# A nanobody against a Shimazuella PqqD family chaperone

The target is a PqqD family peptide modification chaperone from Shimazuella, possibly a single domain of it: MSYQLHPEVKWSEVQGDHSLLDKRTGEYFGLNRTGGIVFTSLLTSKSDPEALDLVAKALHAPMEAVESMFHSFRDELLEKEILIQPKIRE

The starting binder is a nanobody (VHH) of 124 residues: QVQLVESGGGLVQAGGSLRLSCAASRRDIRYYNVAWFRQAPGKEREFVAKISADGGSTTYGDSVKGRFTISRDNAEYLVYLQMDSLKPEDTAVYYCAARHPFIDYPSEDEFDYWGQGTQVTVSS

All structures and binding effects described here are computed, and none has been measured. Residues are numbered sequentially along each chain, without an antibody numbering scheme.

The site has two parts. One is a stretch of target strand, E27 to L31, leading into the loop residue N32. The other is a helical surface that includes T34, G35, S68, M69, S72, F73, E76, E79 and K80. The binder's CDR3 runs along the strand and reaches across to the helices, while its CDR1 meets the helical surface. Each mutant is made from the best design so far and compared with it.

## CDR3 along the strand and CDR1 beside it

Y105->R, in the binder's CDR3, is computed to be favorable. The tyrosine lies against target F29 and hydrogen bonds to K80. Arginine keeps the F29 contact and forms a salt bridge with target E27, which plausibly outweighs having a positive charge near K80. Other contacts shift too: binder E110 no longer sits close to the like-charged E27, binder V2 reaches target E79, binder D104 meets target N32, and binder P106 leaves target Y28. This mutant becomes the best design so far.

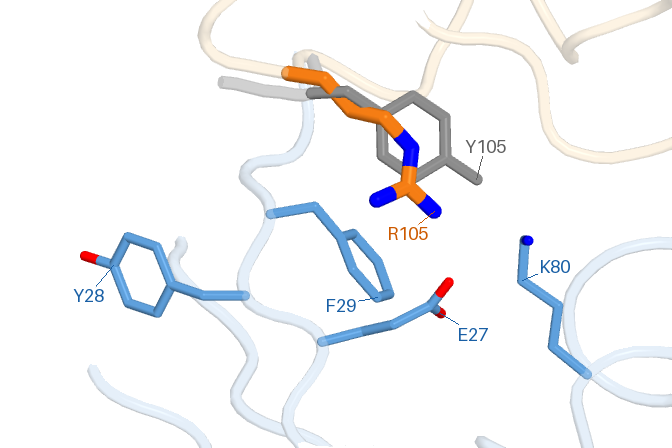
Y105->R beside target E27, Y28, F29 and K80, with the old side chain in gray, the new one in orange and target residues in blue. The close-ups each come from a single predicted structure, whose polar contacts are dashed; the text counts only contacts that most of the models share.

The calculation strongly disfavors Y31->L in CDR1. The binder's tyrosine hydrogen bonds to target S68 and rests against S68 and S72. With leucine, no reliable placement of the binder emerges, so there are no new contacts to inspect. A branched aliphatic side chain may be a poor substitute for a flat ring on this helix. Y31 stays.

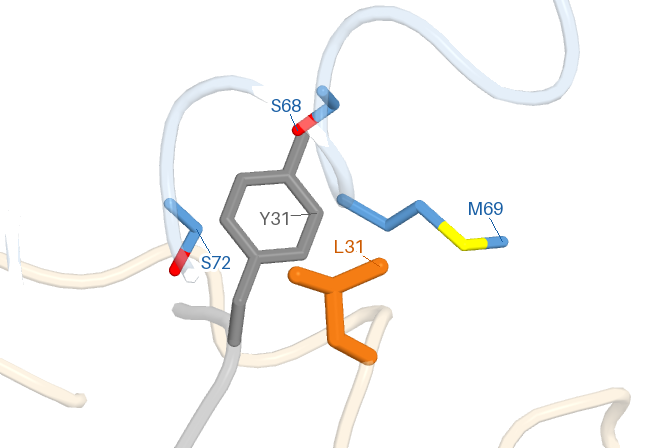
Y31->L with target S68, M69 and S72.

P101->E, in CDR3, is favored by the calculation and is carried forward. Proline and glutamate both hydrogen bond to target N32 through the binder's backbone, and the only other difference is that binder D104 loses its contact with N32. The contacts do not explain the gain. Removing proline's ring might let the loop settle more comfortably, but that is conjecture.

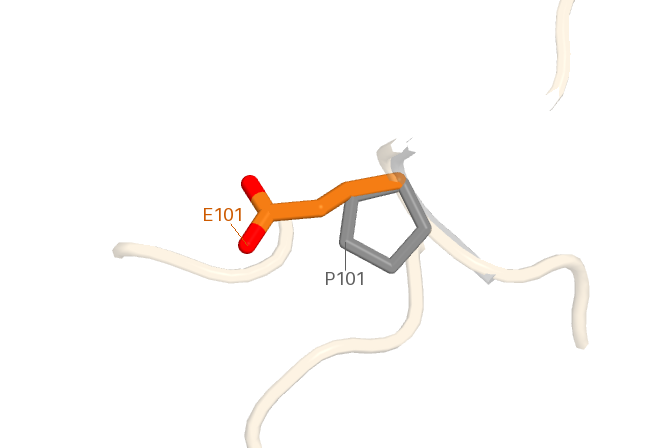
P101->E, with no target residue near enough to be drawn.

The combination Y31->D/Y32->W/D104->Y/R105->L is computed to be strongly unfavorable. In CDR1, Y31, which by now also contacts target M69, gives way to an aspartate that reaches only S72. Tryptophan at binder position 32 loses the tyrosine's hydrogen bond to target E76 and only grazes that residue. In CDR3, Y104 keeps the backbone pairing with target G30 and adds contact with target L31 and N32, but L105 gives up the E27 salt bridge and hardly reaches the strand. Several losses coincide, so no single replacement can be blamed, and none is kept.

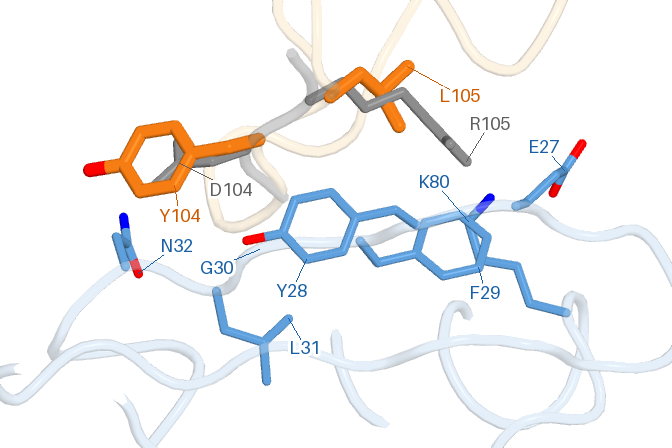
D104->Y and R105->L along target E27 to N32, with K80 also shown.

## CDR1 on the helical surface

On its own, Y32->V is strongly disfavored by the calculation. The binder's Y32 lies against target E76 and hydrogen bonds to it, whereas the valine mutant has no dependable predicted pose. Valine is short and has no hydrogen-bond donor in its side chain, so the likely inference is that E76 is well served by tyrosine's reach and hydroxyl.

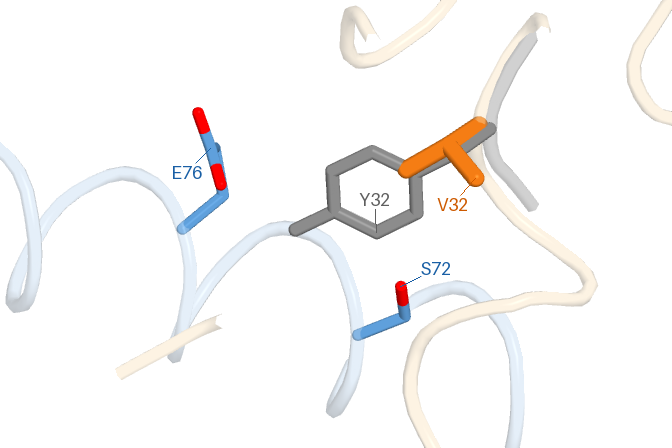
Y32->V near target S72 and E76, with the mutant laid onto the earlier design's pose.

Y31->W is computed to be about neutral. Tryptophan covers the same target residues, S68, M69 and S72, and still hydrogen bonds to S68, although the tyrosine's bond to the M69 backbone disappears. There seems to be room for a larger ring, with no evident reward for it. The best design so far keeps Y31.

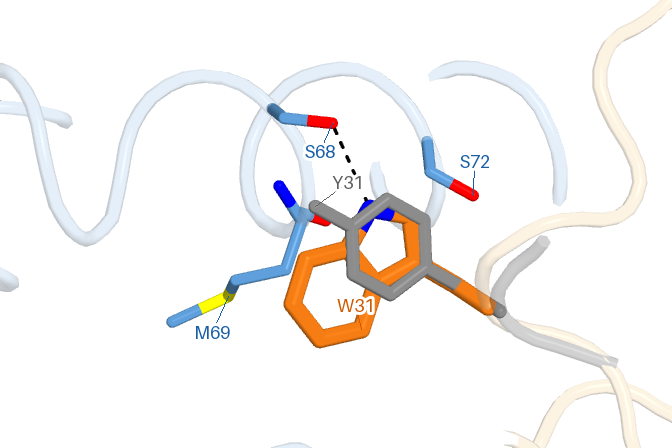
Y31->W against target S68, M69 and S72.

Reversing a CDR1 charge with R30->E makes little difference to the calculation. The binder's arginine hydrogen bonds to target S68, while the glutamate makes no lasting contact. That bond appears dispensable, perhaps because an exposed, flexible side chain interacts about as well with water. The replacement is not adopted.

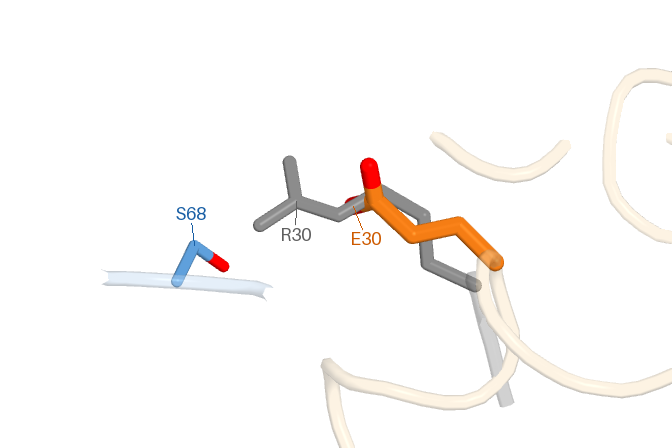
R30->E near target S68.

The calculation is likewise indifferent to Y31->F, and the tyrosine is retained. Phenylalanine lacks the hydroxyl and makes no hydrogen bonds here, yet still lies over target S68, M69 and S72. Elsewhere, binder R27 gains a salt bridge with target E79. Set beside the leucine and tryptophan results, this suggests that the ring at position 31 matters more than its hydrogen bonds.

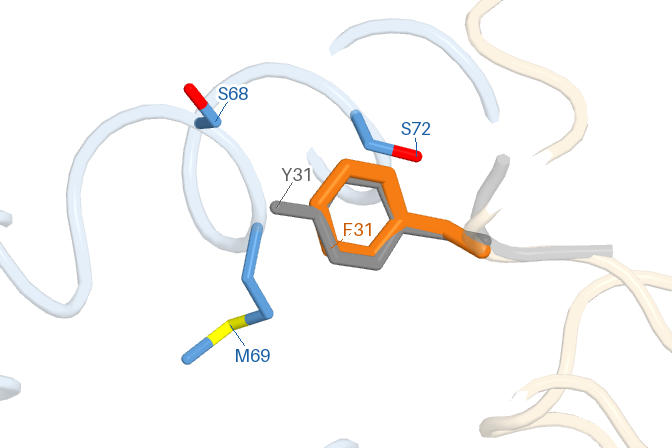
Y31->F over target S68, M69 and S72.

## Where the two loops meet the helices and strand

Y31->F/I103->V/D104->N/D112->G is computed to be highly unfavorable and is dropped. F31 behaves as before, V103 still touches target F29 and F73, and N104 preserves the backbone pairing with target G30. Glycine at 112 relieves a like-charge approach to target E76 but loses the aspartate's salt bridge with K80. Binder R105 also slips off F29, while binder R27 and Y113 gain contacts with E79 and K80, respectively. The lost salt bridge and the smaller side chain at 103 are reasonable suspects, though neither is isolated.

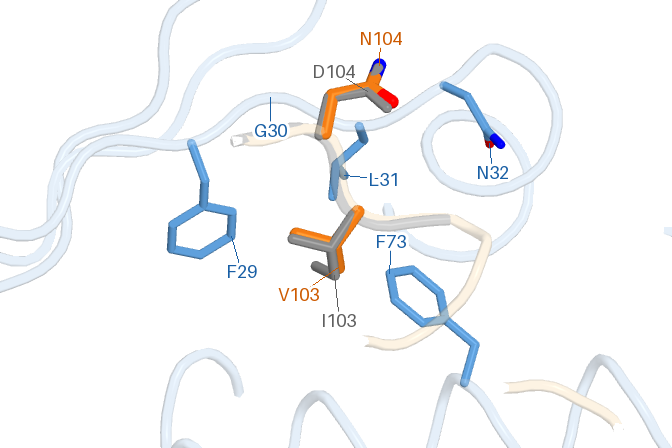
I103->V and D104->N with target F29, G30, L31, N32 and F73.

The calculation weighs heavily against Y32->T/H100->W/D104->T/R105->W. Threonine at binder position 32 no longer holds target E76. W100 stays against target F73 and E76, trading histidine's hydrogen bond to S72 for one to E76, and T104 adds a hydrogen bond to the target's G30 backbone. W105 touches target E27 and F29 but cannot form a salt bridge, and binder F102 loses its packing against target N32. Losing Y32 and R105 would fit the earlier results, although the blame cannot be divided. New hydrogen bonds alone do not ensure a better prediction, and these replacements are set aside.

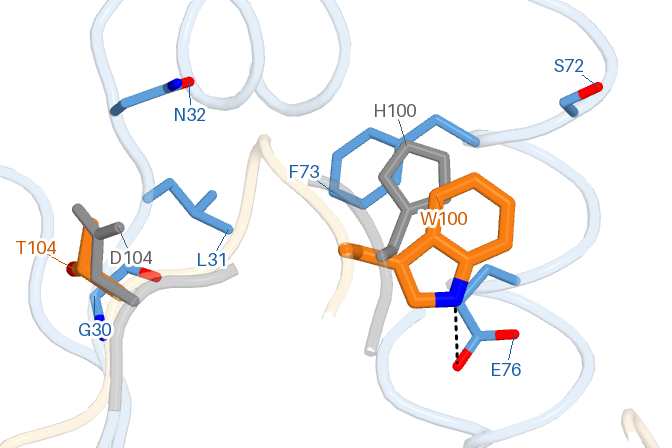
H100->W and D104->T with target G30, L31, N32, S72, F73 and E76.

Y113->V, toward the end of CDR3, is computed to be unfavorable. The binder's tyrosine hydrogen bonds to target E76 and lies along E76 and E79, whereas valine keeps no stable contact. As at binder position 32, a long aromatic side chain tipped with a donor seems to suit this acidic stretch of helix, though the penalty is smaller here. Y113 remains.

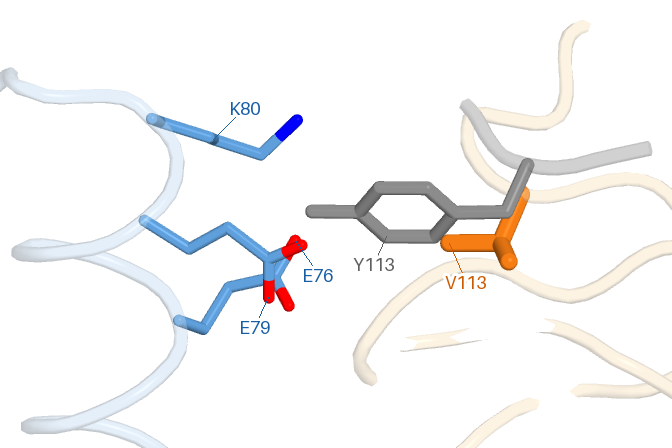
Y113->V near target E76, E79 and K80.

With Y31->H, the computed outcome is essentially unchanged. Histidine reproduces the tyrosine's contacts with target S68, M69 and S72, including the hydrogen bonds to S68 and the M69 backbone. Even a smaller, more polar ring appears to serve, which supports the idea that flat shape is the main requirement. It is not carried forward.

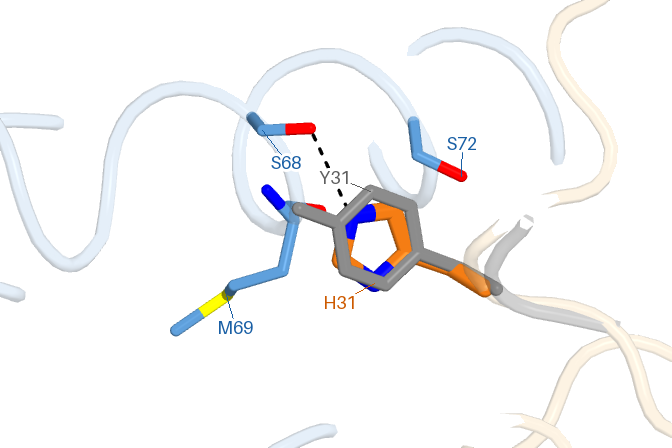
Y31->H beside target S68, M69 and S72.

D104->N alone is neither favored nor disfavored by the calculation, so D104 stays. Both residues sit against target G30 and pair with it backbone to backbone, an interaction that needs no side-chain charge. Since Y31->F is also neutral alone, the penalty of the earlier mutant containing both probably arises from I103->V, D112->G or the replacements acting together.

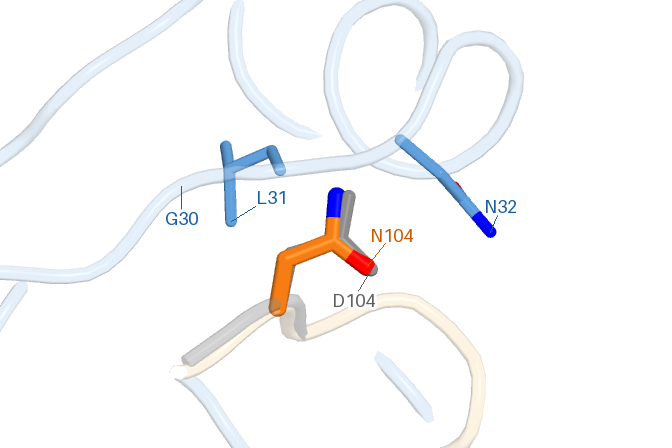
D104->N next to target G30, L31 and N32.

## The acidic edge of the helix

R27->K, in CDR1, is computed to have little net effect and is not kept. The binder's arginine lies against target D75 and forms a salt bridge with E76. Lysine carries the same charge but settles on no partner, while binder I103 gains contact with E76. This salt bridge may contribute little, or a nearby positive charge may be enough, and this mutant cannot distinguish the two.

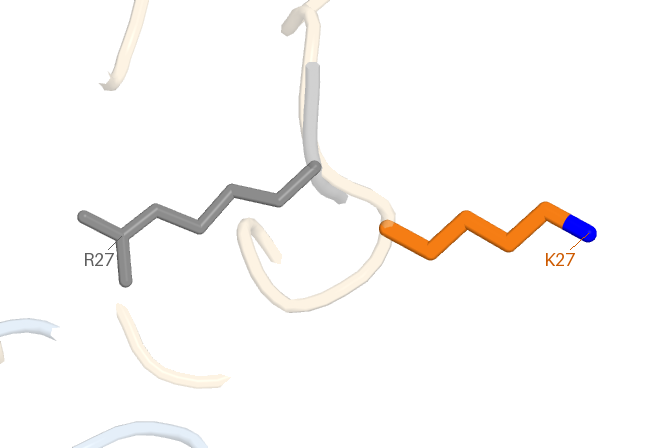
R27->K with the old binder laid onto the new pose and no target residue close enough to be drawn.

Y113->N is disfavored by the calculation. Asparagine can donate a hydrogen bond, but here it only brushes target E76 and E79, and the tyrosine's bond to E76 is lost. With both a small nonpolar and a small polar residue faring worse, reach and ring surface are probably what the tyrosine provides. It again stays in place.

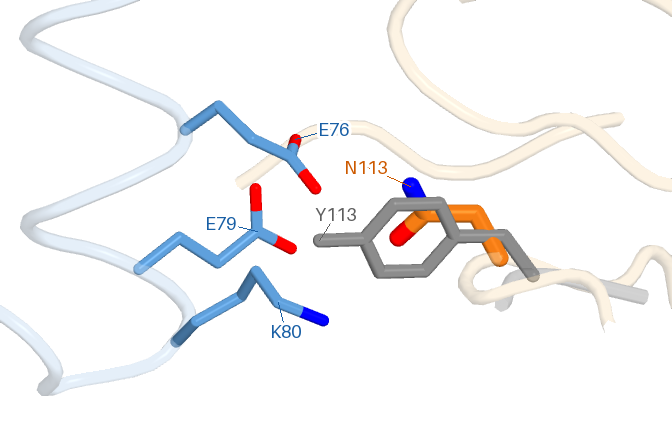
Y113->N with target E76, E79 and K80.

## The center of CDR3 and its surroundings

The calculation favors D28->S/Y31->W/D104->L/E110->D, which becomes the best design so far. Binder positions 28 and 110 have no persistent target contact before or after. W31 covers target S68, M69 and S72, as it did when it was neutral alone. L104 retains the backbone pairing with target G30 and extends its contact to target L31 and N32. That added surface is an appealing explanation, but Y104 reached the same residues in a disfavored combination, and indirect effects from positions 28 and 110 remain possible. The gain belongs to the set.

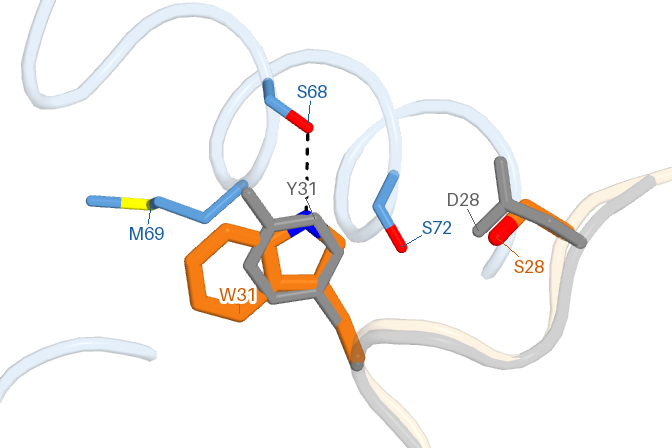
Y31->W and D28->S, with target S68, M69 and S72.

I103->D is computed to be very unfavorable and is discarded. The binder's isoleucine spans target F29 and F73, linking strand and helix. Aspartate keeps the F29 contact and gains a salt bridge with target K80, but leaves F73. Binder V2 and E101 also lose their backbone hydrogen bonds to target E79 and N32, respectively. A carboxylate beside these aromatic rings probably pays a price for shedding water that the salt bridge cannot recover.

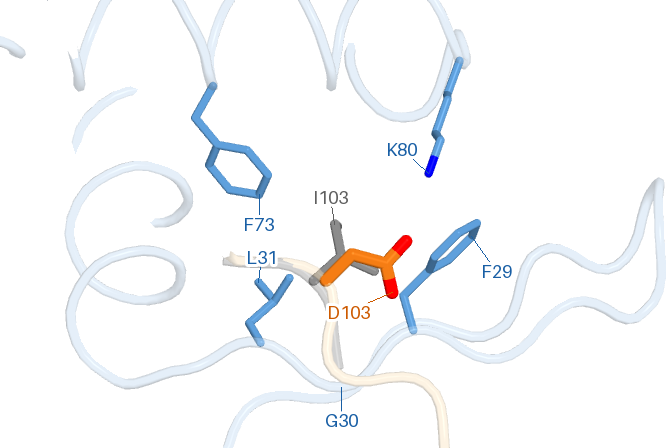
I103->D among target F29, G30, L31, F73 and K80.

Y32->M/F102->R/I103->T/L104->I is strongly disfavored by the calculation. No trustworthy pose results, so only the original contacts can be read. Binder F102 nestles among target N32, T34, G35, M69 and F73 and pairs with the N32 backbone, and arginine would bring a charge into that largely nonpolar setting. The mutant also removes the tyrosine that bonds to target E76, makes position 103 more polar and changes the branching at 104 beside target G30. Any of these could contribute, and none is kept.

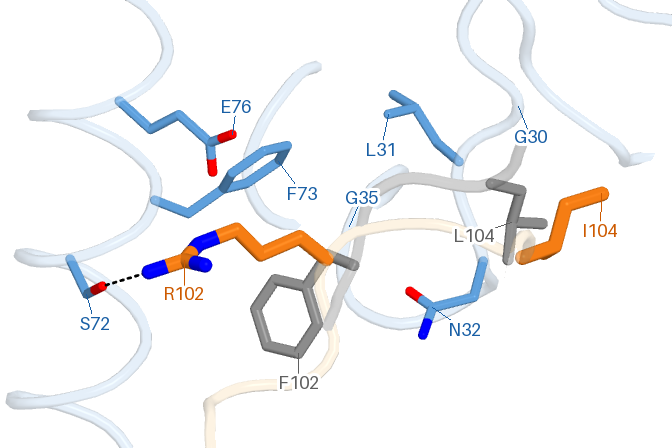
F102->R and L104->I with target G30, L31, N32, G35, S72, F73 and E76.

## What this target wants from a binder

The best design overall carries D28->S/Y31->W/P101->E/D104->L/Y105->R/E110->D. The calculation strongly favors it over the starting nanobody and gives it a well-defined interface.

Its sequence is: QVQLVESGGGLVQAGGSLRLSCAASRRSIRWYNVAWFRQAPGKEREFVAKISADGGSTTYGDSVKGRFTISRDNAEYLVYLQMDSLKPEDTAVYYCAARHEFILRPSEDDFDYWGQGTQVTVSS

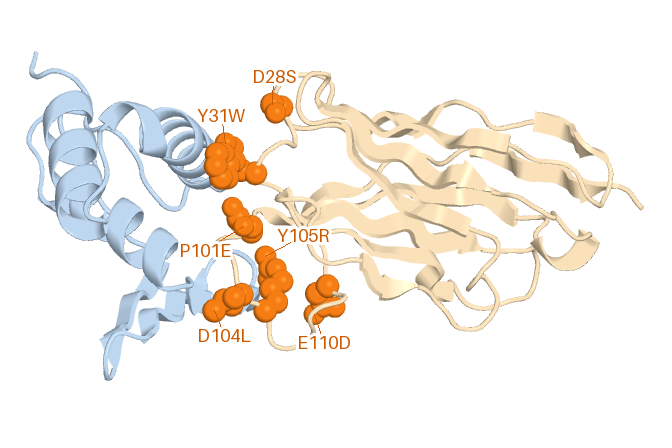
The whole final complex, with the target in pale blue, the binder in pale orange and side chains that differ from the start as orange spheres.

Along the target's strand, the predictions favor a CDR3 that pairs with the backbone of G30 and N32 and offers R105 to target E27. They prefer glutamate to proline at 101, for unclear reasons. Position 104 accepts aspartate or asparagine, and holds leucine in the best combination. At the center, the favored designs keep nonpolar F102 and I103 against target F73 and its neighbors. Binder F102, H100 and D112 are changed only in disfavored combinations, so their individual importance is less certain.

On the helical surface, the predictions favor a ring at binder position 31, where tyrosine, phenylalanine, tryptophan and histidine perform similarly, and tyrosines at 32 and 113 to engage target E76. Binder positions 27 and 30 tolerate the replacements tried. The calculations argue against leucine at 31, short side chains at 32 or 113, and a negative charge at 103, even one that gains a salt bridge.